# Trials of an antibody Fv against a Rhodopirellula nucleoid-associated protein

The target was a nucleoid-associated protein from Rhodopirellula sp.: MFKGLGNLGNIASMVGALQQLPDKMQELNERMKSERVNASSGCGTVHVSMNGVGHVEEVKIAGDLTGENLEHAIRDATNAAGAAAKQLYAEAMGQMARDMDLNLPGIDNILTNLTGGS

The starting Fv, numbered sequentially along each chain: VH: EVQLVESGGGLVQPGGSLRLSCVASGLTLDDYAMSWVRQAPGKGLEWVSAIGRSPEFTYYSDSVKGRFTISRDSSMNTLYLQMDSLRVEDTAVYFCARVYQYYDSEYYFIYNVLDYWGQGTLVTVSS VL: QSVVTQPPSVSAAPGQKVTISCSGGSFLLRGRYISWYQQLPGTAPKLLIYDNNKRPSGIPDRFSGSKSGTSATLDITGLQTGDEADYYCGTNDLRNNGAVFGGGTKLTVL

Co-folded model of the target and the binder:
Amino acid sequence: MFKGLGNLGNIASMVGALQQLPDKMQELNERMKSERVNASSGCGTVHVSMNGVGHVEEVKIAGDLTGENLEHAIRDATNAAGAAAKQLYAEAMGQMARDMDLNLPGIDNILTNLTGGS
Amino acid sequence: EVQLVESGGGLVQPGGSLRLSCVASGLTLDDYAMSWVRQAPGKGLEWVSAIGRSPEFTYYSDSVKGRFTISRDSSMNTLYLQMDSLRVEDTAVYFCARVYQYYDSEYYFIYNVLDYWGQGTLVTVSS
Amino acid sequence: QSVVTQPPSVSAAPGQKVTISCSGGSFLLRGRYISWYQQLPGTAPKLLIYDNNKRPSGIPDRFSGSKSGTSATLDITGLQTGDEADYYCGTNDLRNNGAVFGGGTKLTVL
């Protein structure tokens, strides 16, 4: 019995999945543009919304923060929204890879490293 | 001593409306973000809504967005939840809670916890 | 949809230790901080643990929390009958700037 036929079948399946990858990445990126994440800082005086590809969609500022405190609140909400967008994108990419039967060893660790998580 | 006292619960038919109140003492509501959390009978906690220190910043769970409105009255030191188009699944004890926010500069996350809670008011939506 | 999972119940005798777990999908809890709430029968929840492992003032050190990867635990040592309650883990939902709670764990002290 030839073991290579089993391996050849797995290789052919992987090649088929990789050939679809450019179109699947485009679909993922278009879907991520419609997804939203939000962060609010200064206990609800600054709000930032981003989409899943990291574009800022909205910045709203109201309340009594001024000067350096306001600047820090804007930075904090922007950074938090960015971290959330990275996490959303990594989750979606991992799901796409699983749906395409591309279950690579260590993918969860790679996605964790890309999102800045431990 | 911080106290949060909810009121305004009761029995209402599906499609009806109800306004909940949460009166605060020992704190000024305008200094804090605030939240509503509900608990259906025999079930777990479900976040409903939040309002920032700036009251124009309001946030809603998907299950209530478009039907519920959070607000507050600074002169009365009172938080409100206006509930419209009520459904049977909105039946729950509704708690108000104070939000404490902190920022994690290592991972760039903003974390909110609910550090003081009222005792709740029961809303029953039933034909 | 993201789900935060807890065992529905745990039990132990007075004086013993109990561990309550909280886990989510592989990416949901990465880089997040977990809080724990205690709800005694017929009462409102109370903040028990924040920032994964920190105790508010007044919470005895026999309550401790930890987080590793996509899982968190609450440990209760020296179990007392007054600890009989429902325990919820919680985290933030960054999509709607709100909160997500686990399903809750009923602790029975036998």

All structures and binding outcomes here were predicted by computation, and none came from an assay.

## Trial 1

Heavy R53L/S54G/Y108F was predicted to impair binding severely. In the starting design, which remained the baseline, heavy R53 formed a salt bridge with target D64, heavy S54 hydrogen-bonded to the target backbone at G44, A62 and G63, and heavy Y108 lay against target N79. Losing polar side chains may have mattered, but the variant had no reliable pose to inspect.

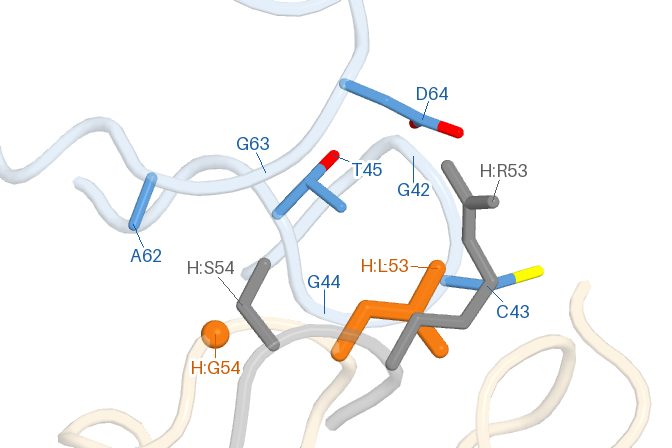
Heavy R53L/S54G overlaid on the baseline pose near target C43, G44 and D64, with old side chains gray, new ones orange and target residues blue. These views use one predicted model apiece and draw its polar contacts as dashes; the text goes by what most predictions agree on, which may be fewer bonds.

## Trial 2

With heavy F57S and light F27S/R30S, predicted affinity was far lower. Heavy F57 had covered target G44, T45, H47 and K60 through A62. On the target's helices, light F27 had rested against E91, R98 and L111, and light R30 had paired with D108. The variant could not be placed with confidence; serines presumably left too much of this surface uncovered.

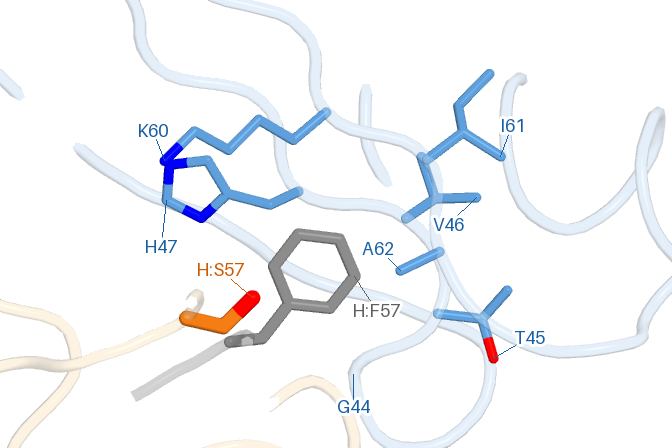
Heavy F57S beside target T45, H47 and K60 through A62.

## Trial 3

Heavy Y103L/Y107L with light F27Y came out far behind in the prediction. Heavy Y103 had leaned on target D76, and heavy Y107 on target G116. Without a dependable pose, the loss of those rings could not be separated from the added hydroxyl at light 27.

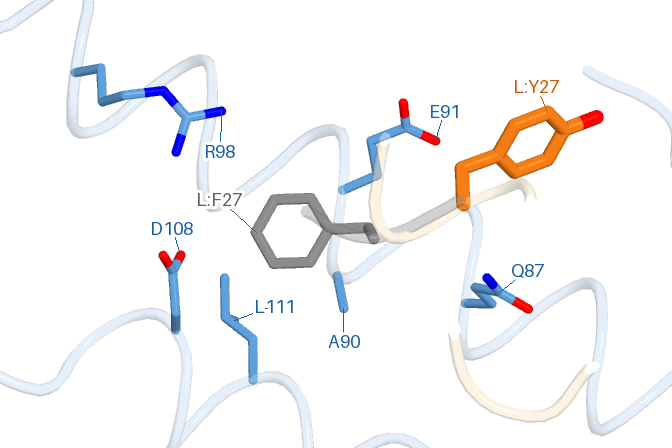
Light F27Y overlaid on the baseline pose near target E91, R98 and L111.

## Trial 4

Heavy G52D/Y108M/I110N was predicted to be harmful. Heavy D52 reached target H47 and heavy M108 still met target N79, but heavy N110 gave up the isoleucine's packing against target S41 and A80. Heavy R53 and S54 also lost their backbone pairing with target C43 and G44, perhaps because a side chain at heavy 52 disturbed the loop.

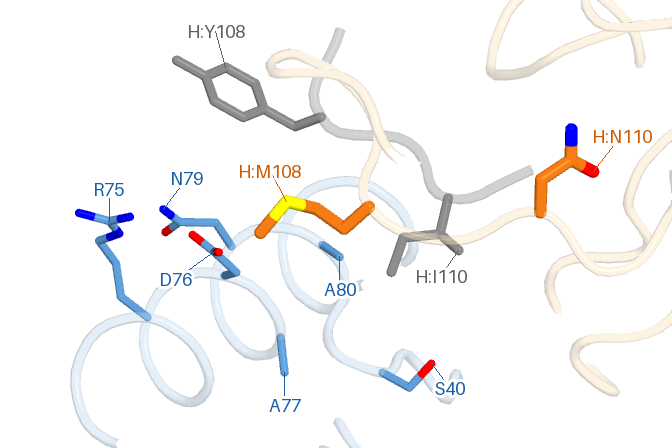
Heavy Y108M/I110N near target N79 and A80, with the baseline overlaid on the new pose.

## Trial 5

Predicted affinity was lower for heavy R53L/Q101N. Leucine could not reproduce the salt bridge to target D64, and asparagine is a carbon shorter than the glutamine that had hydrogen-bonded to the backbone of target S40 and C43. The pose was too uncertain to show whether either difference mattered.

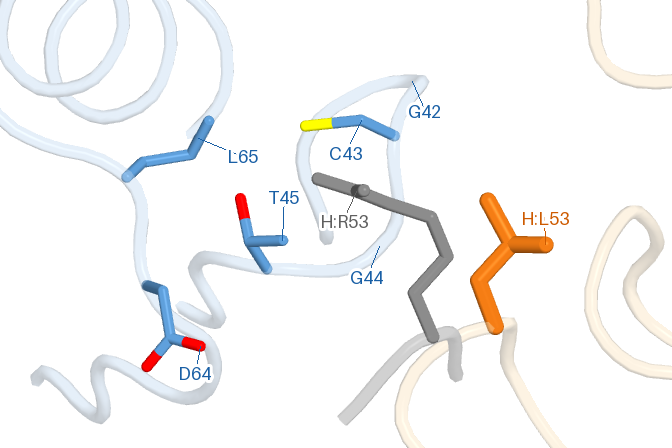
Heavy R53L beside target C43, T45 and D64.

## Trial 6

Heavy G52R/S54G came out behind in the prediction. Heavy R52 only grazed target S40, heavy G54 made no lasting contact, and heavy R53 between them lost its hold on target C43 and D64. New contacts, including a salt bridge from light R32 to target E91, apparently did not compensate.

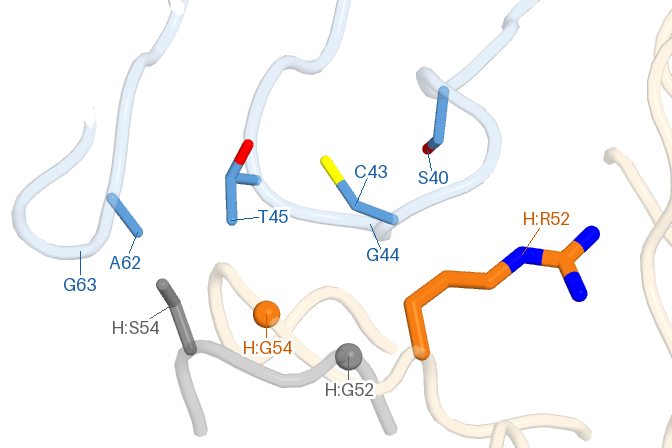
Heavy G52R/S54G near target S40, C43, G44 and A62.

## Trial 7

Heavy I110M with light R95K was predicted to be harmless, but brought no gain and was not kept. Methionine, also nonpolar, covered target S41 and A80 as isoleucine had. Light K95 retained the hydrogen bond to target N38, which used the binder's backbone and so did not need arginine.

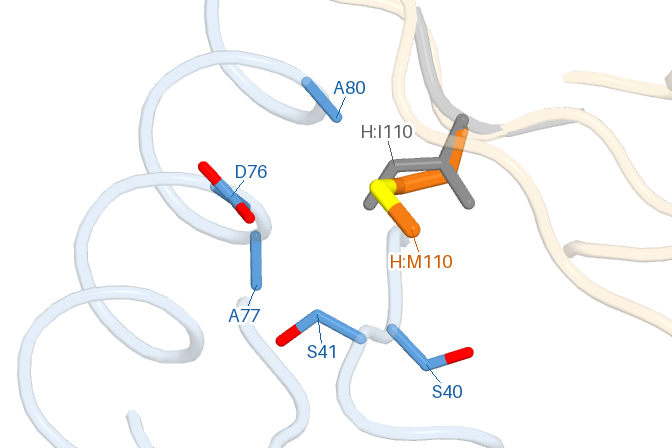
Heavy I110M beside target S41, D76 and A80.

## Trial 8

Heavy F57Y with light S26R/R30L was predicted to be very harmful. Light S26 had only brushed target D108, whereas light R30 had formed a salt bridge with it and a hydrogen bond to target T112, neither possible for leucine's side chain. The hydroxyl at heavy 57 may also have fitted poorly, though no trustworthy pose emerged.

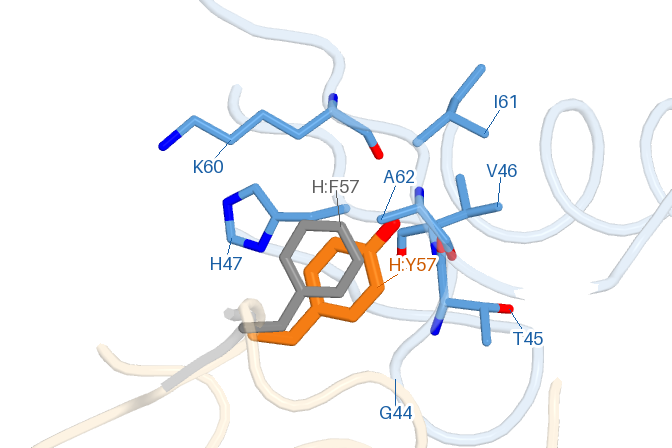
Heavy F57Y overlaid on the baseline pose near target H47, K60 and A62.

## Trial 9

Heavy R53L/Q101S with light L94F came out level in the prediction, and the baseline stood. Heavy L53 lost the salt bridge but kept its backbone bond to target C43 and its packing on target C43 and T45. Heavy S101 made no stable contact, while light F94 extended its packing to target Q87. Either the lost polar contacts were dispensable or the larger ring offset them.

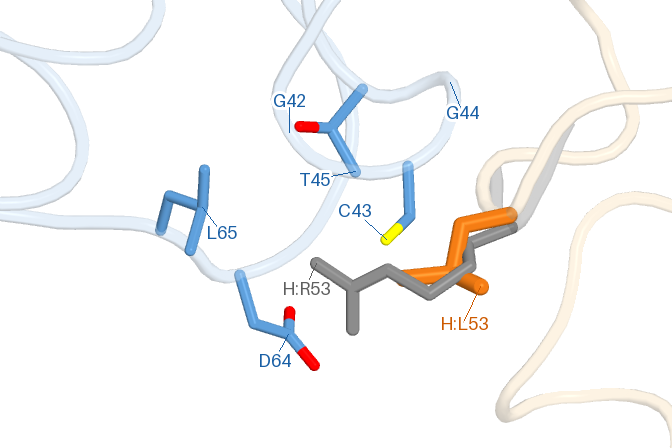
Heavy R53L near target C43, T45 and D64.

## Trial 10

Heavy Q101L/I110N was predicted to impair binding. It put a nonpolar side chain where glutamine had bonded to the target backbone, and a short amide where isoleucine had covered target A80. Both trials containing heavy I110N had now fallen behind, although neither isolated it and this one gave no reliable pose.

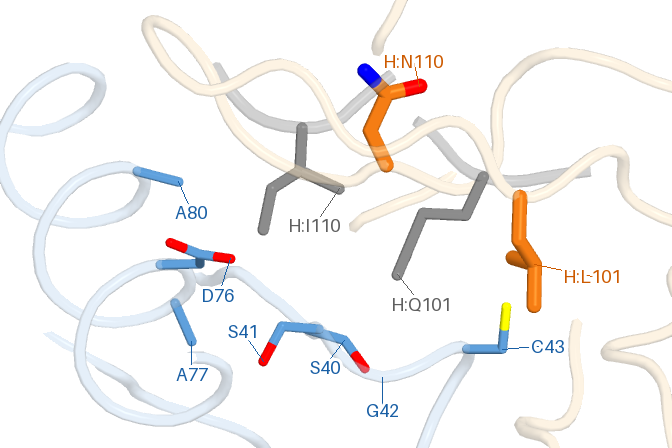
Heavy Q101L/I110N overlaid on the baseline pose near target S40, C43 and A80.

## Trial 11

Predicted affinity was about unchanged with heavy Y59R and light S26G/F27S, which were not adopted. Heavy R59 hydrogen-bonded to target N38 and H47, and light G26 and S27 to target R98. These bonds may have balanced the loss of the light F27 ring and of the backbone pairing at heavy R53 and S54.

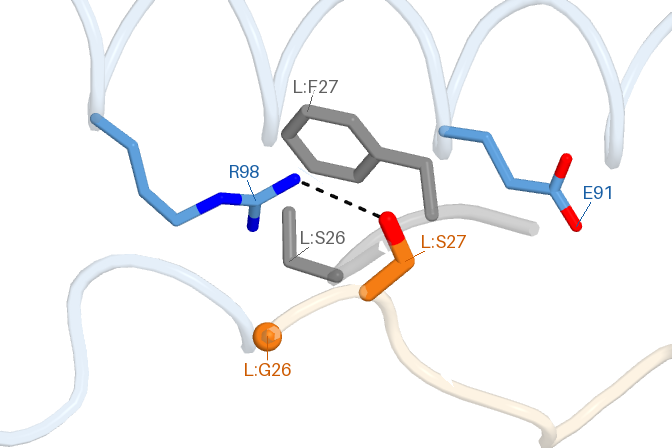
Light S26G/F27S near target E91 and R98, with the baseline overlaid on the new pose.

## Trial 12

Heavy Q101P/I110Q was predicted to be harmless, leaving the baseline in place. Neither new residue held a contact, and the binder shifted. Heavy R53 and S54 lost their backbone pairing, while heavy F109 met target S40, light G31 bonded to target Q87 and light R32 paired with target E91. The tie probably reflected an alternative fit.

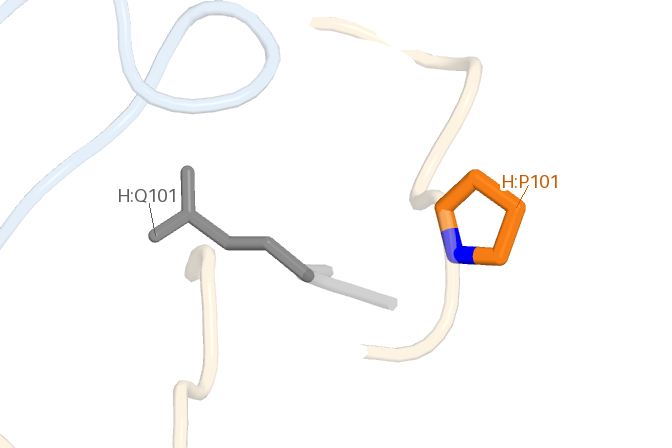
Heavy Q101P, with the baseline overlaid on the new pose and no target residue near enough to draw.

## Trial 13

Heavy Y107G with light G31N/N96H was predicted to improve binding and became the baseline. Light N31 packed against and hydrogen-bonded to target Q87, where glycine had offered no side chain. Heavy G107 and light H96 made no persistent contacts, but light R32 gained a salt bridge to target E91 and light N97 settled against target N38 and A39. These gains apparently outweighed losses at target Q87, L111 and G116 by other binder residues, though no single swap could be credited.

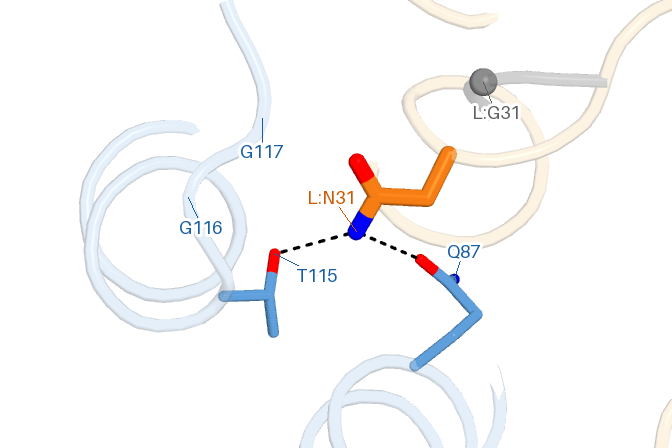
Light G31N near target Q87 and T115 through G117.

## Trial 14

Light L28V/R95E came out far behind the new baseline in the prediction. Light L28 had only skimmed target Q87 and E91, but light R95 now formed a salt bridge with target E35. Glutamate would have set like charges together, a plausible penalty given that lysine had been tolerated, though there was no dependable pose to confirm it.

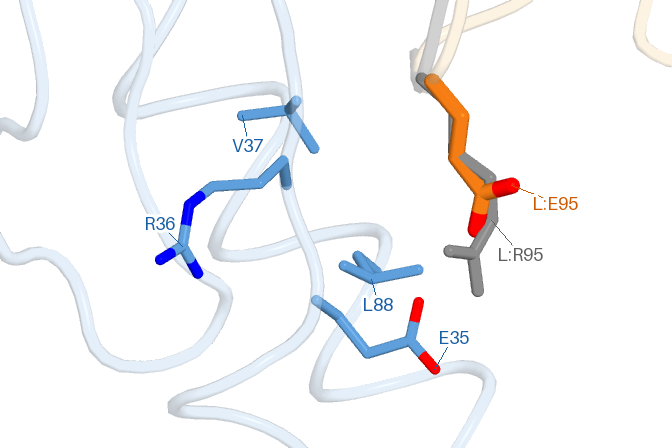
Light R95E near target E35, R36 and V37.

## Trial 15

With heavy Q101H and light F27Y, predicted affinity was lower. Histidine lost the glutamine's hydrogen bonds to target S40 and C43, and the light-chain ring moved from target E91 and R98 to G94, D108 and L111. Heavy R53 also lost contacts with target C43, T45 and D64, so the cost may have been spread across the interface.

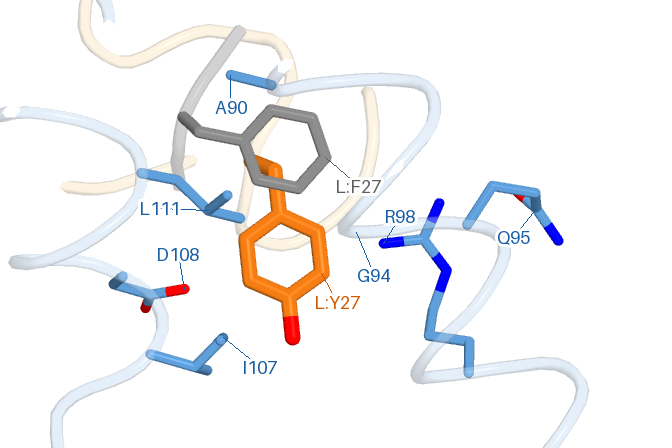
Light F27Y near target G94, R98, D108 and L111.

## Trial 16

Heavy E106S/F109Y came out ahead in the prediction and was kept. Heavy Y109 retained the packing on target A83 and added target N79, a polar neighbour that plausibly suited tyrosine. Heavy 106 made no lasting contact before or after, so the contacts could not explain any contribution from removing its charge.

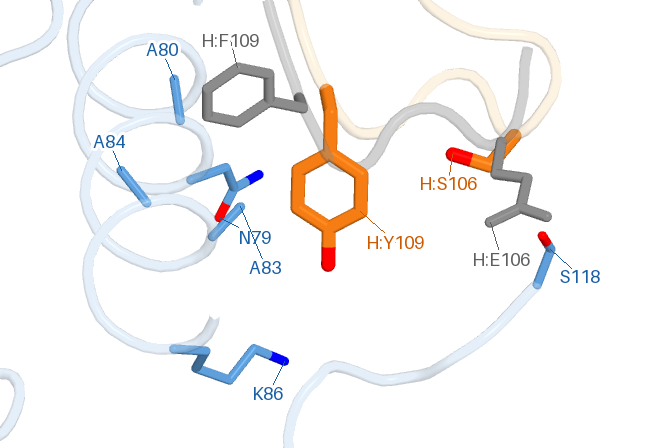
Heavy E106S/F109Y near target N79, A83 and K86.

## The final design

The best design carried heavy E106S/Y107G/F109Y and light G31N/N96H: VH: EVQLVESGGGLVQPGGSLRLSCVASGLTLDDYAMSWVRQAPGKGLEWVSAIGRSPEFTYYSDSVKGRFTISRDSSMNTLYLQMDSLRVEDTAVYFCARVYQYYDSSGYYIYNVLDYWGQGTLVTVSS VL: QSVVTQPPSVSAAPGQKVTISCSGGSFLLRNRYISWYQQLPGTAPKLLIYDNNKRPSGIPDRFSGSKSGTSATLDITGLQTGDEADYYCGTNDLRHNGAVFGGGTKLTVL

Its predicted affinity was far higher than the starting design's, and its interface was modelled with moderate confidence.

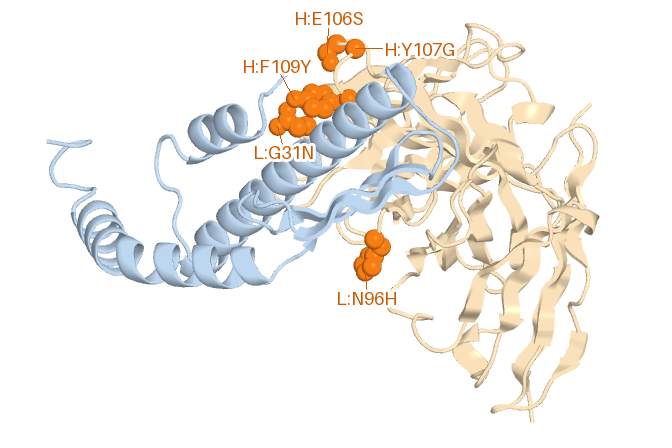
The final complex, with the target pale blue, the binder pale orange and side chains changed from the start as orange spheres.

## What this target wants from a binder

Every trial combined swaps, so these preferences remained inferences.

On the target's strands and adjoining loops, the predictions favored heavy F57 as a broad aromatic cover, with heavy R53 and S54 pairing with the backbone of target C43 and G44. The salt bridge to target D64 was absent from the final model and seemed optional. Heavy Q101 supplied an amide for the target backbone, although some combinations did without it.

Along the target helix from D76 to E91, they favored rings at heavy Y103 and Y109, nonpolar bulk at heavy 110 and light 94, and a positive light R32 opposite target E91. A positive side chain also suited light 95, near target E35. Light N31 offered a small polar group, which ended up bonded to target T115 and G117, while light N97 engaged target N38 through S40.

The predictions disfavored combinations that put a charged side chain at heavy G52, glycine at heavy S54, asparagine at heavy I110, tyrosine at light F27 or glutamate at light R95, and those that replaced heavy F57 and light R30 together. Both gains came from changing lightly engaged loop positions while leaving the main contact residues in place.